# Design review: a minibinder against a Bacteroidota PH domain-containing protein

A phenylalanine on one of the target's helices is the landmark of this site, with an isoleucine and a loop methionine nearby and polar and charged residues around them. The target was a PH domain-containing protein from Bacteroidota, and the binder was a helical minibinder of 88 residues.

Target sequence: MTEIKSKSSILLSIFRRKGGEGVLTKIINEDNKLNFSNQVALIKADEQPLLCFKKDELNWLFITSDRIIESEESIILSIPYCELVEVSLAIQEEFRDRVMNKENFTRLVLKASNGQRYVLKLEKGKPYQGIYQMLHHVVTKGGDNH

Starting binder sequence: SLQEEIDELIRMLEKIEEMADEVETEADQRRLLAEAKKFFARLSKVPVSLEMAKFMGAFVANTLAPVFSPEYMAEVRRDIDRVIGEKQ

Structure prediction before any mutation:
Amino acid sequence: MTEIKSKSSILLSIFRRKGGEGVLTKIINEDNKLNFSNQVALIKADEQPLLCFKKDELNWLFITSDRIIESEESIILSIPYCELVEVSLAIQEEFRDRVMNKENFTRLVLKASNGQRYVLKLEKGKPYQGIYQMLHHVVTKGGDNH
Amino acid sequence: SLQEEIDELIRMLEKIEEMADEVETEADQRRLLAEAKKFFARLSKVPVSLEMAKFMGAFVANTLAPVFSPEYMAEVRRDIDRVIGEKQ
Repeated sequence: MTEIKSKSSILLSIFRRKGGEGVLTKIINEDNKLNFSNQVALIKADEQPLLCFKKDELNWLFITSDRIIESEESIILSIPYCELVEVSLAIQEEFRDRVMNKENFTRLVLKASNGQRYVLKLEKGKPYQGIYQMLHHVVTKGGDNH
Repeated sequence: SLQEEIDELIRMLEKIEEMADEVETEADQRRLLAEAKKFFARLSKVPVSLEMAKFMGAFVANTLAPVFSPEYMAEVRRDIDRVIGEKQ
């Protein structure tokens, strides 16, 4: 319990320091968790909700103490941190859209241990940078769920 | 494969950005310039399009401009121009 809260505190600290909330990206707490009840219902009792980028009920990105959960047109993708091996800027995707400034980037590439490549869609600006730094920390520190 | 080479270029861009965030001294700038030169040497060898090369060069220039002296930025722009010229 303490170890899970400590990891969540570290991840949220990185998100706040390196980024921050946006218009649609919010840290989940007691005051707003009812707005994310459908997302919170997907996780285990000992899994802590951390933040959610919510465009609508069909399209959102939910980050927890244990994993990344994405819904795109209600199709659910779940990537546990233990399966995540790389997080990188989606340069090719941003180039295709002719996005030059990182402050306007909205895409991250995730690579899983099974070789699968996923492109996450995020809210530009502070939330993008914060989530990138959170997930980069997860990959470079190795999850630590020994 | 070409995708693996592009992925390596992207990892180098990320390292350059991380190093730029930590620049405090001229010694930090010299180390970062060396990393940028390694990036341009690799970019020169990877068969990306002219437009992709310009995009990546602009990304590096925008990352380094806030933390580099005018002299170091002039070196970066010369390397960008060289690589762009090679791909035309």

However plausible, the structures and binding effects described here were computed, not measured.

In the starting model, binder helix 1 placed I10 and L13 against target I91, while its E14 hydrogen-bonded to the backbone of target L89 and its E17 paired with target K102. From binder helix 3, E51, M52 and F55 gathered around target F95, and F59 lay against target L89, I91 and F105. Each mutant was compared with the template, meaning the best design up to that point.

## Helix 3 beside target F95

Owing to M52Q, the complex was predicted to weaken. Binder M52 had rested on target F95, and the glutamine mutant could not be placed reliably. A polar amide was probably a poorer partner for the ring than methionine's flexible, nonpolar chain.

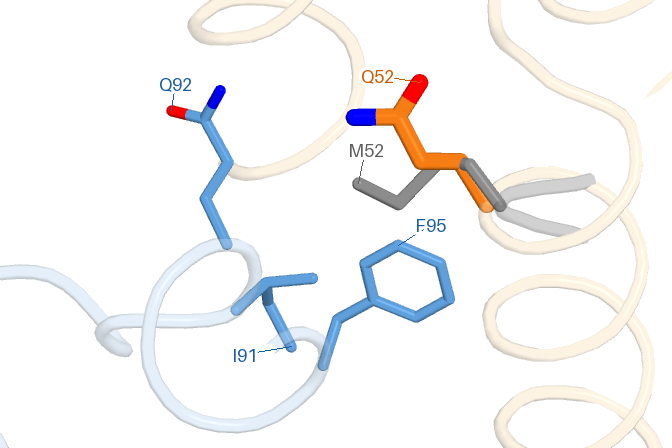
M52Q laid onto the template's pose near target I91, Q92 and F95, with the old side chain gray, the new one orange and target residues blue. In every panel, a dashed line is a polar contact in that particular model; a bond that most other predictions lack is treated as absent in the text.

The predicted outcome of M52W for engagement of the target was a loss. Again, no dependable pose replaced the methionine's contact with target F95. Hydrophobicity alone seemed insufficient, perhaps because the rigid indole was too bulky.

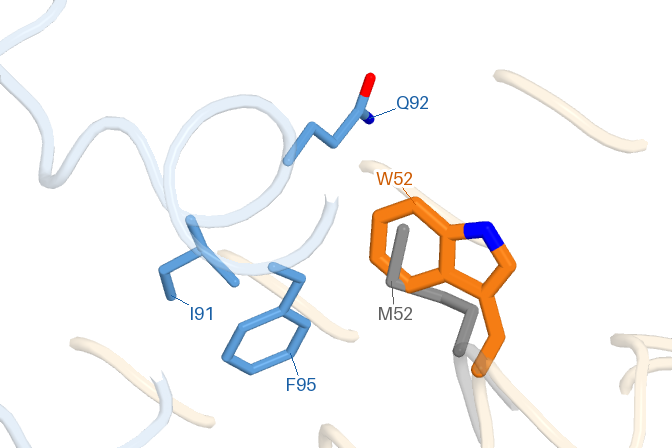
M52W with target I91, Q92 and F95.

## The H136 edge and helix 4

As a variant of the template, E18R was a stronger predicted binder. Binder E18, on helix 1, had made no lasting contact, whereas arginine lay against target H136. Its long chain and flat guanidinium plausibly suited the histidine ring. This mutant became the template.

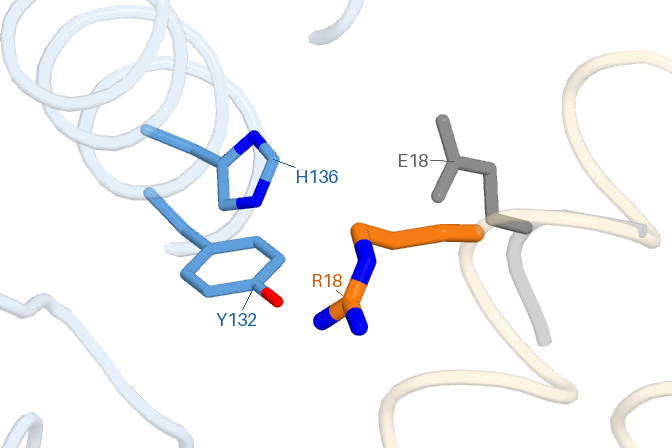
E18R with target Y132 and H136.

With R77Y, the modelled complex held together about as before. Neither residue at this helix 4 position kept in contact with the target, and the template retained R77.

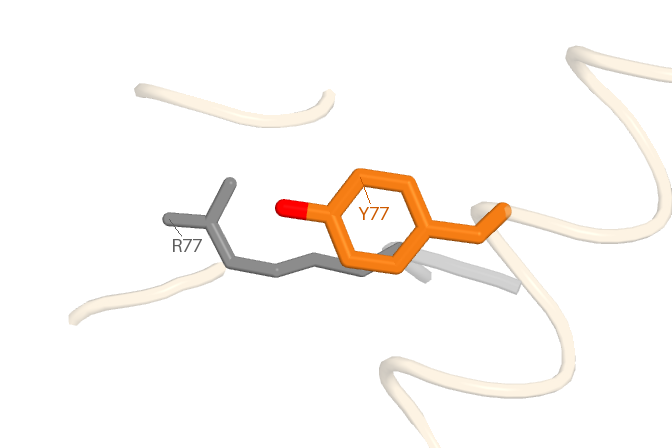
R77Y, with no target residue near enough to be drawn.

## The surface around target I91 and Q92

For F59A, the computed outcome was a large loss of engagement. In the template, this helix 3 ring touched target L89, I91, K102 and F105, while the alanine mutant had no reliable pose. A methyl group presumably left too much of that surface uncovered.

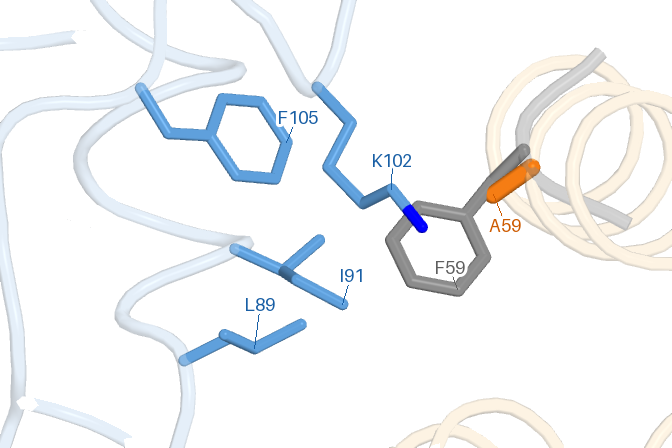
F59A with target L89, I91, K102 and F105.

The I10P variant was predicted to be a far weaker binder. Binder I10 had sat against target I91, and the mutant's placement was uncertain. Proline lacks the backbone NH needed for helical hydrogen bonding, so it may have distorted helix 1 as well as removing nonpolar bulk.

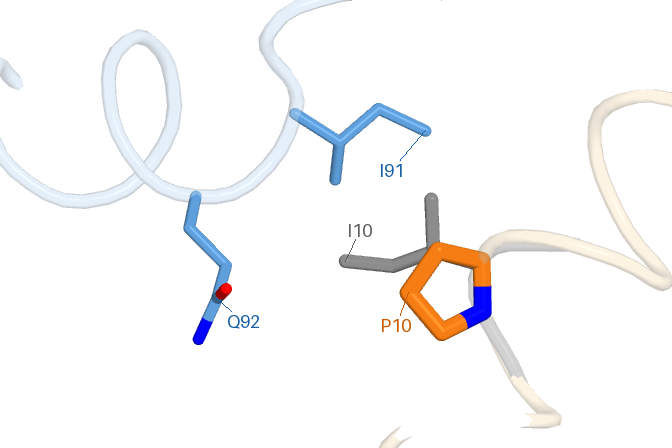
I10P laid onto the template's pose, with target I91 and Q92.

Owing to Q3V, the modelled complex weakened. Binder Q3, near the start of helix 1, had hydrogen-bonded to target Q92. Valine's side chain cannot make that bond and found no steady contact in its place, which probably explained the decline.

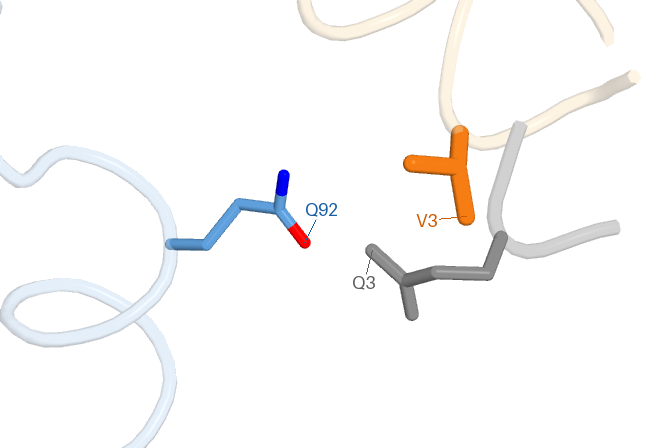
Q3V with target Q92.

## The nonpolar patch and the M100 loop

The expected outcome of F55R for engagement was a loss. Binder F55, on helix 3, had contacted target I91, F95, M100 and F105, and arginine yielded no trustworthy pose. A long, charged side chain was probably hard to accommodate among these nonpolar residues.

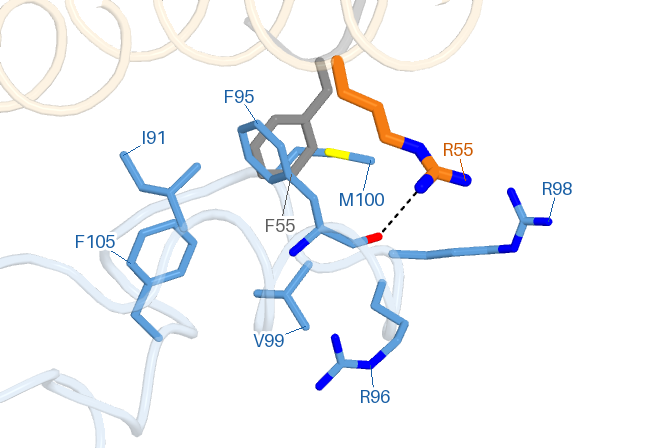
F55R with target I91, F95, M100, F105 and neighbouring residues.

As a variant of the template, I10L was predicted to bind about equally well. Leucine kept the contact with target I91 and added Q92. Elsewhere, binder I6 parted from target Q92, binder F55 from target F105, and binder F59 from target L89. Either aliphatic side chain appeared acceptable, and I10 stayed.

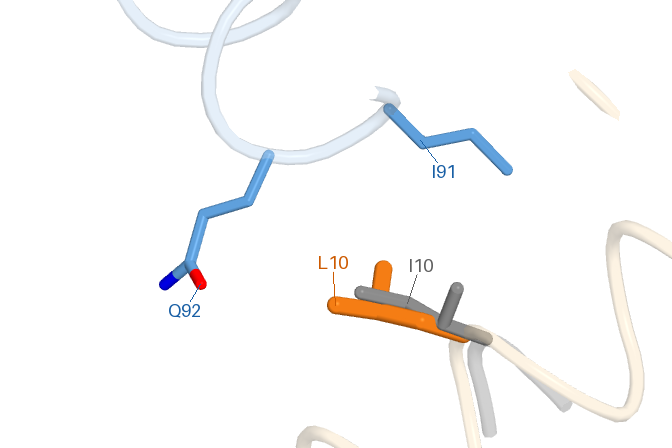
I10L with target I91 and Q92.

After N62H, the complex was expected to remain much as it was. Asparagine and histidine at this helix 3 position both only grazed target loop residue N101, and the template was unchanged.

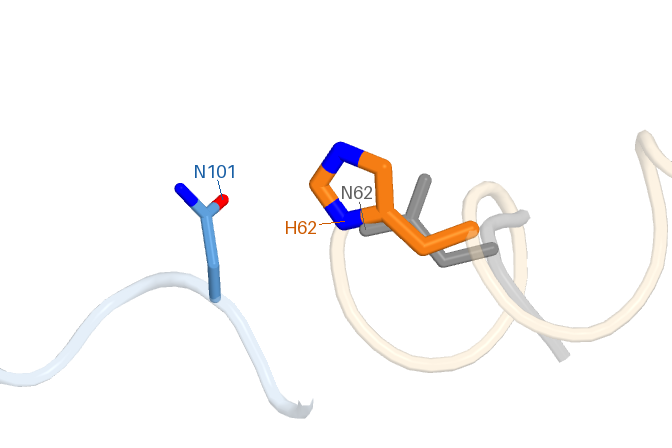
N62H with target N101.

The predicted outcome of F55Q was a large improvement in engagement. Glutamine gave up the ring's contacts with target I91 and F105, but stayed against F95 and M100 and hydrogen-bonded to the F95 backbone. A neutral amide could apparently satisfy that backbone without arginine's charge or length.

The surrounding contacts also shifted, which may have contributed. Binder E17 now met target L89, binder A58 met target M100, and binder F59 met target F95. Meanwhile, binder E51 and M52 left target F95, and binder I6 left target Q92. The template became E18R+F55Q.

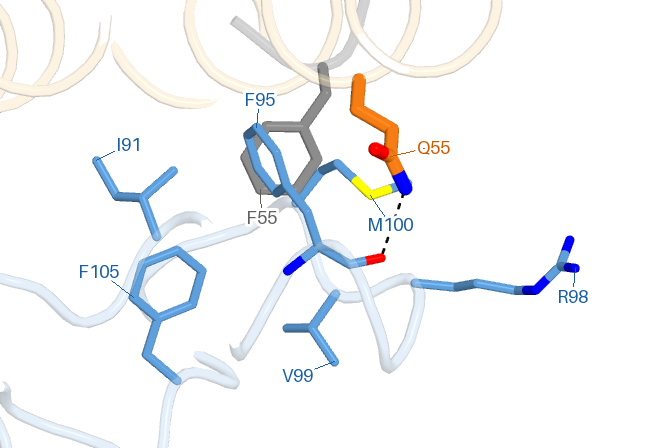
F55Q with target I91, F95, R98, V99, M100 and F105.

Relative to this template, A58G was a far weaker predicted binder. The alanine methyl had pressed against target M100, which glycine scarcely reached, and binder N62 lost a hydrogen bond that it had been making to the M100 backbone. Glycine's flexibility may also have loosened helix 3 beside the loop.

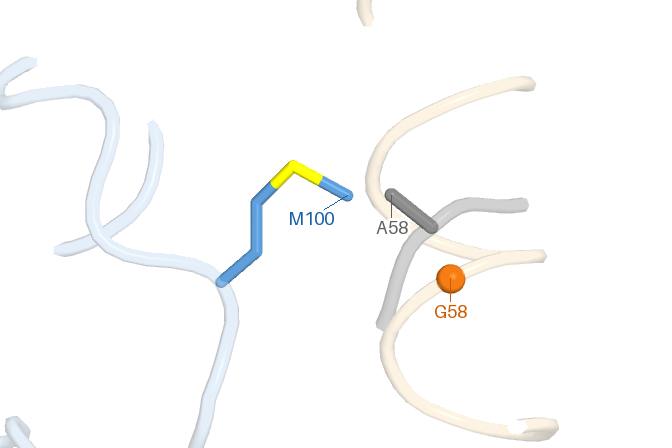
A58G with target M100.

## Helix 1 along target I91, K102 and H136

Owing to R18K, the computed complex weakened. Where arginine had rested on target H136, lysine only brushed V87, Y132 and H136. Binder E17 gained packing and a hydrogen bond with target Y132, and binder F59 reached target L89, but binder A58 and N62 lost their respective packing and hydrogen bond with target M100. Positive charge alone did not appear sufficient at binder position 18.

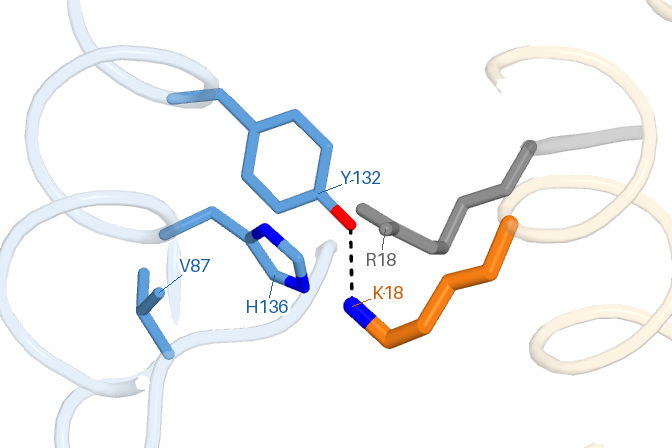
R18K with target V87, Y132 and H136.

For L13D, the modelled outcome was a large loss of engagement. Binder L13 had lain against target I91, whereas aspartate formed a salt bridge with target K102. Binder E17 lost its packing against target L89 and K102, and binder Q55 lost its bond to the target F95 backbone. Binder E14 gained a hydrogen bond to target Y132, and binder R11 paired with target E86 while approaching the like-charged K111. These new polar contacts apparently could not repay the cost of a charge beside the nonpolar patch.

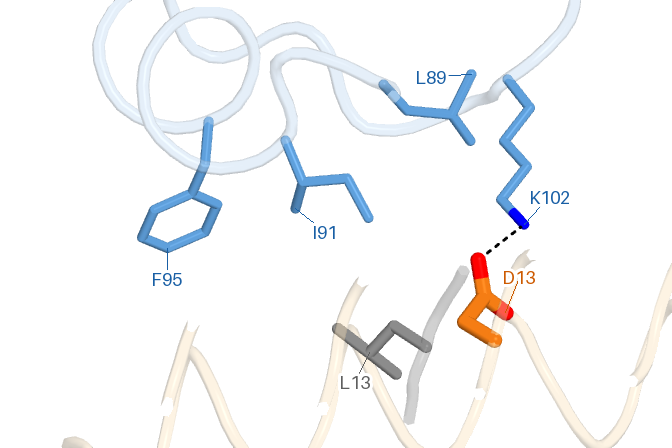
L13D with target L89, I91, F95 and K102.

As a variant of the template, E17S was predicted to bind more strongly. Glutamate had touched target L89 and formed a salt bridge with K102, while serine simply hydrogen-bonded to K102. Binder D21 took up the salt bridge, binder E22 paired with target K18, and binder E14 bonded to target Y132. The smaller residue may have let its neighbours engage, and the substitution was carried forward.

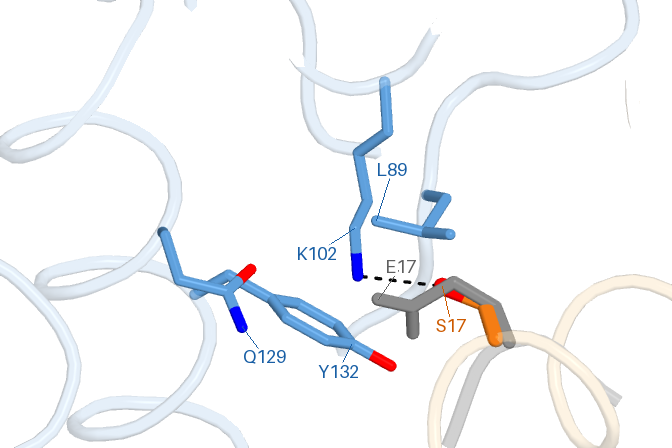
E17S with target L89, K102, Q129 and Y132.

With R18M, the complex kept about the same predicted strength. Arginine by now hydrogen-bonded to target Y132 and H136 as well as lying against H136, and methionine preserved only the packing. Together with the glutamate and lysine results, this suggested that covering the histidine mattered more than charge or hydrogen bonds. R18 remained in the template.

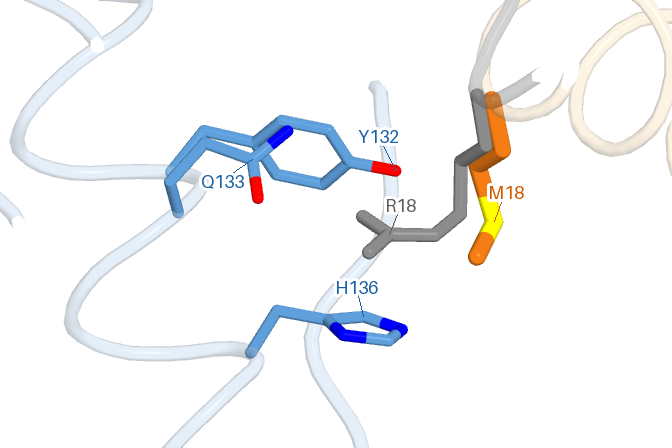
R18M with target Y132, Q133 and H136.

The computed outcome of L13E for engagement was a large loss. Leucine in this template touched target I91 and F95. Glutamate kept only I91, and binder R18 lost its hydrogen bond to target Y132. As with aspartate, the likely cost was a carboxylate against nonpolar surface.

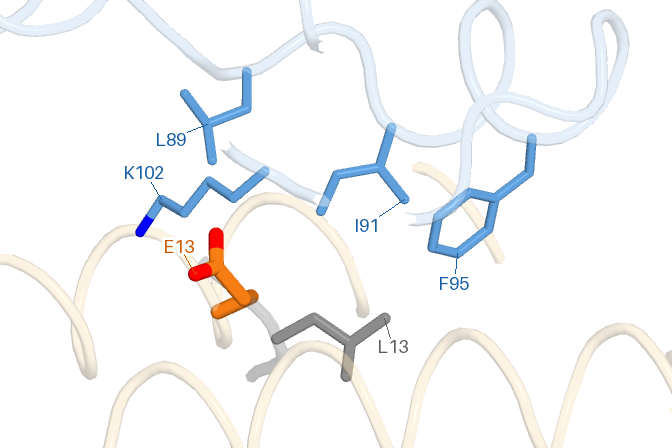
L13E with target L89, I91, F95 and K102.

The L13M variant was predicted to be about as effective a binder as the template. Methionine maintained leucine's contacts with target I91 and F95, suggesting that nonpolar character counted for more here than exact shape. L13 was retained.

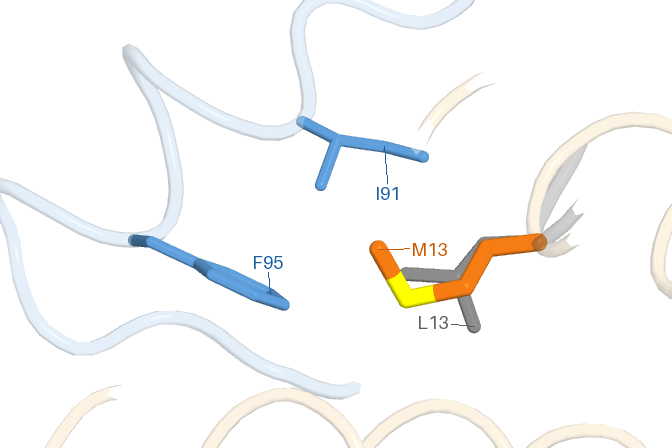
L13M with target I91 and F95.

## The interface as a whole

The best design was E17S+R18 as reached through E18R, together with F55Q, or E17S+E18R+F55Q in full. It was predicted to bind far better than the start, with a confidently modelled interface.

Final binder sequence: SLQEEIDELIRMLEKISRMADEVETEADQRRLLAEAKKFFARLSKVPVSLEMAKQMGAFVANTLAPVFSPEYMAEVRRDIDRVIGEKQ

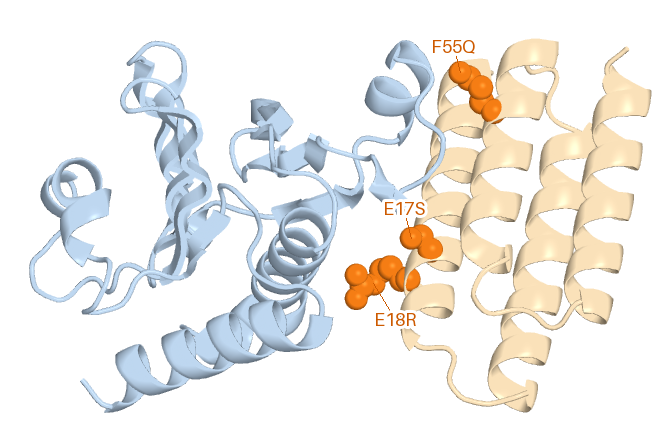
The final complex, with the target pale blue, the binder pale orange and side chains that differ from the start as orange spheres.

The predictions favored a nonpolar centre over target I91, F95 and F105, built from isoleucine or leucine at binder position 10, leucine or methionine at 13, and phenylalanine at 59. Beside it, they favored glutamine at binder position 55 to bond to the target F95 backbone, and alanine at 58 against target M100. Along helix 1, they preferred glutamine at 3, a small polar serine at 17 facing target K102, and a long arginine or methionine at 18 to cover target H136. Methionine was preferred at binder position 52, although that position and position 3 were tested only in earlier templates and made no contact in the final interface.

The models argued against acidic residues at binder position 13, lysine or glutamate at 18, arginine at 55, proline at 10, glycine at 58, and cutting the ring at 59 back to alanine.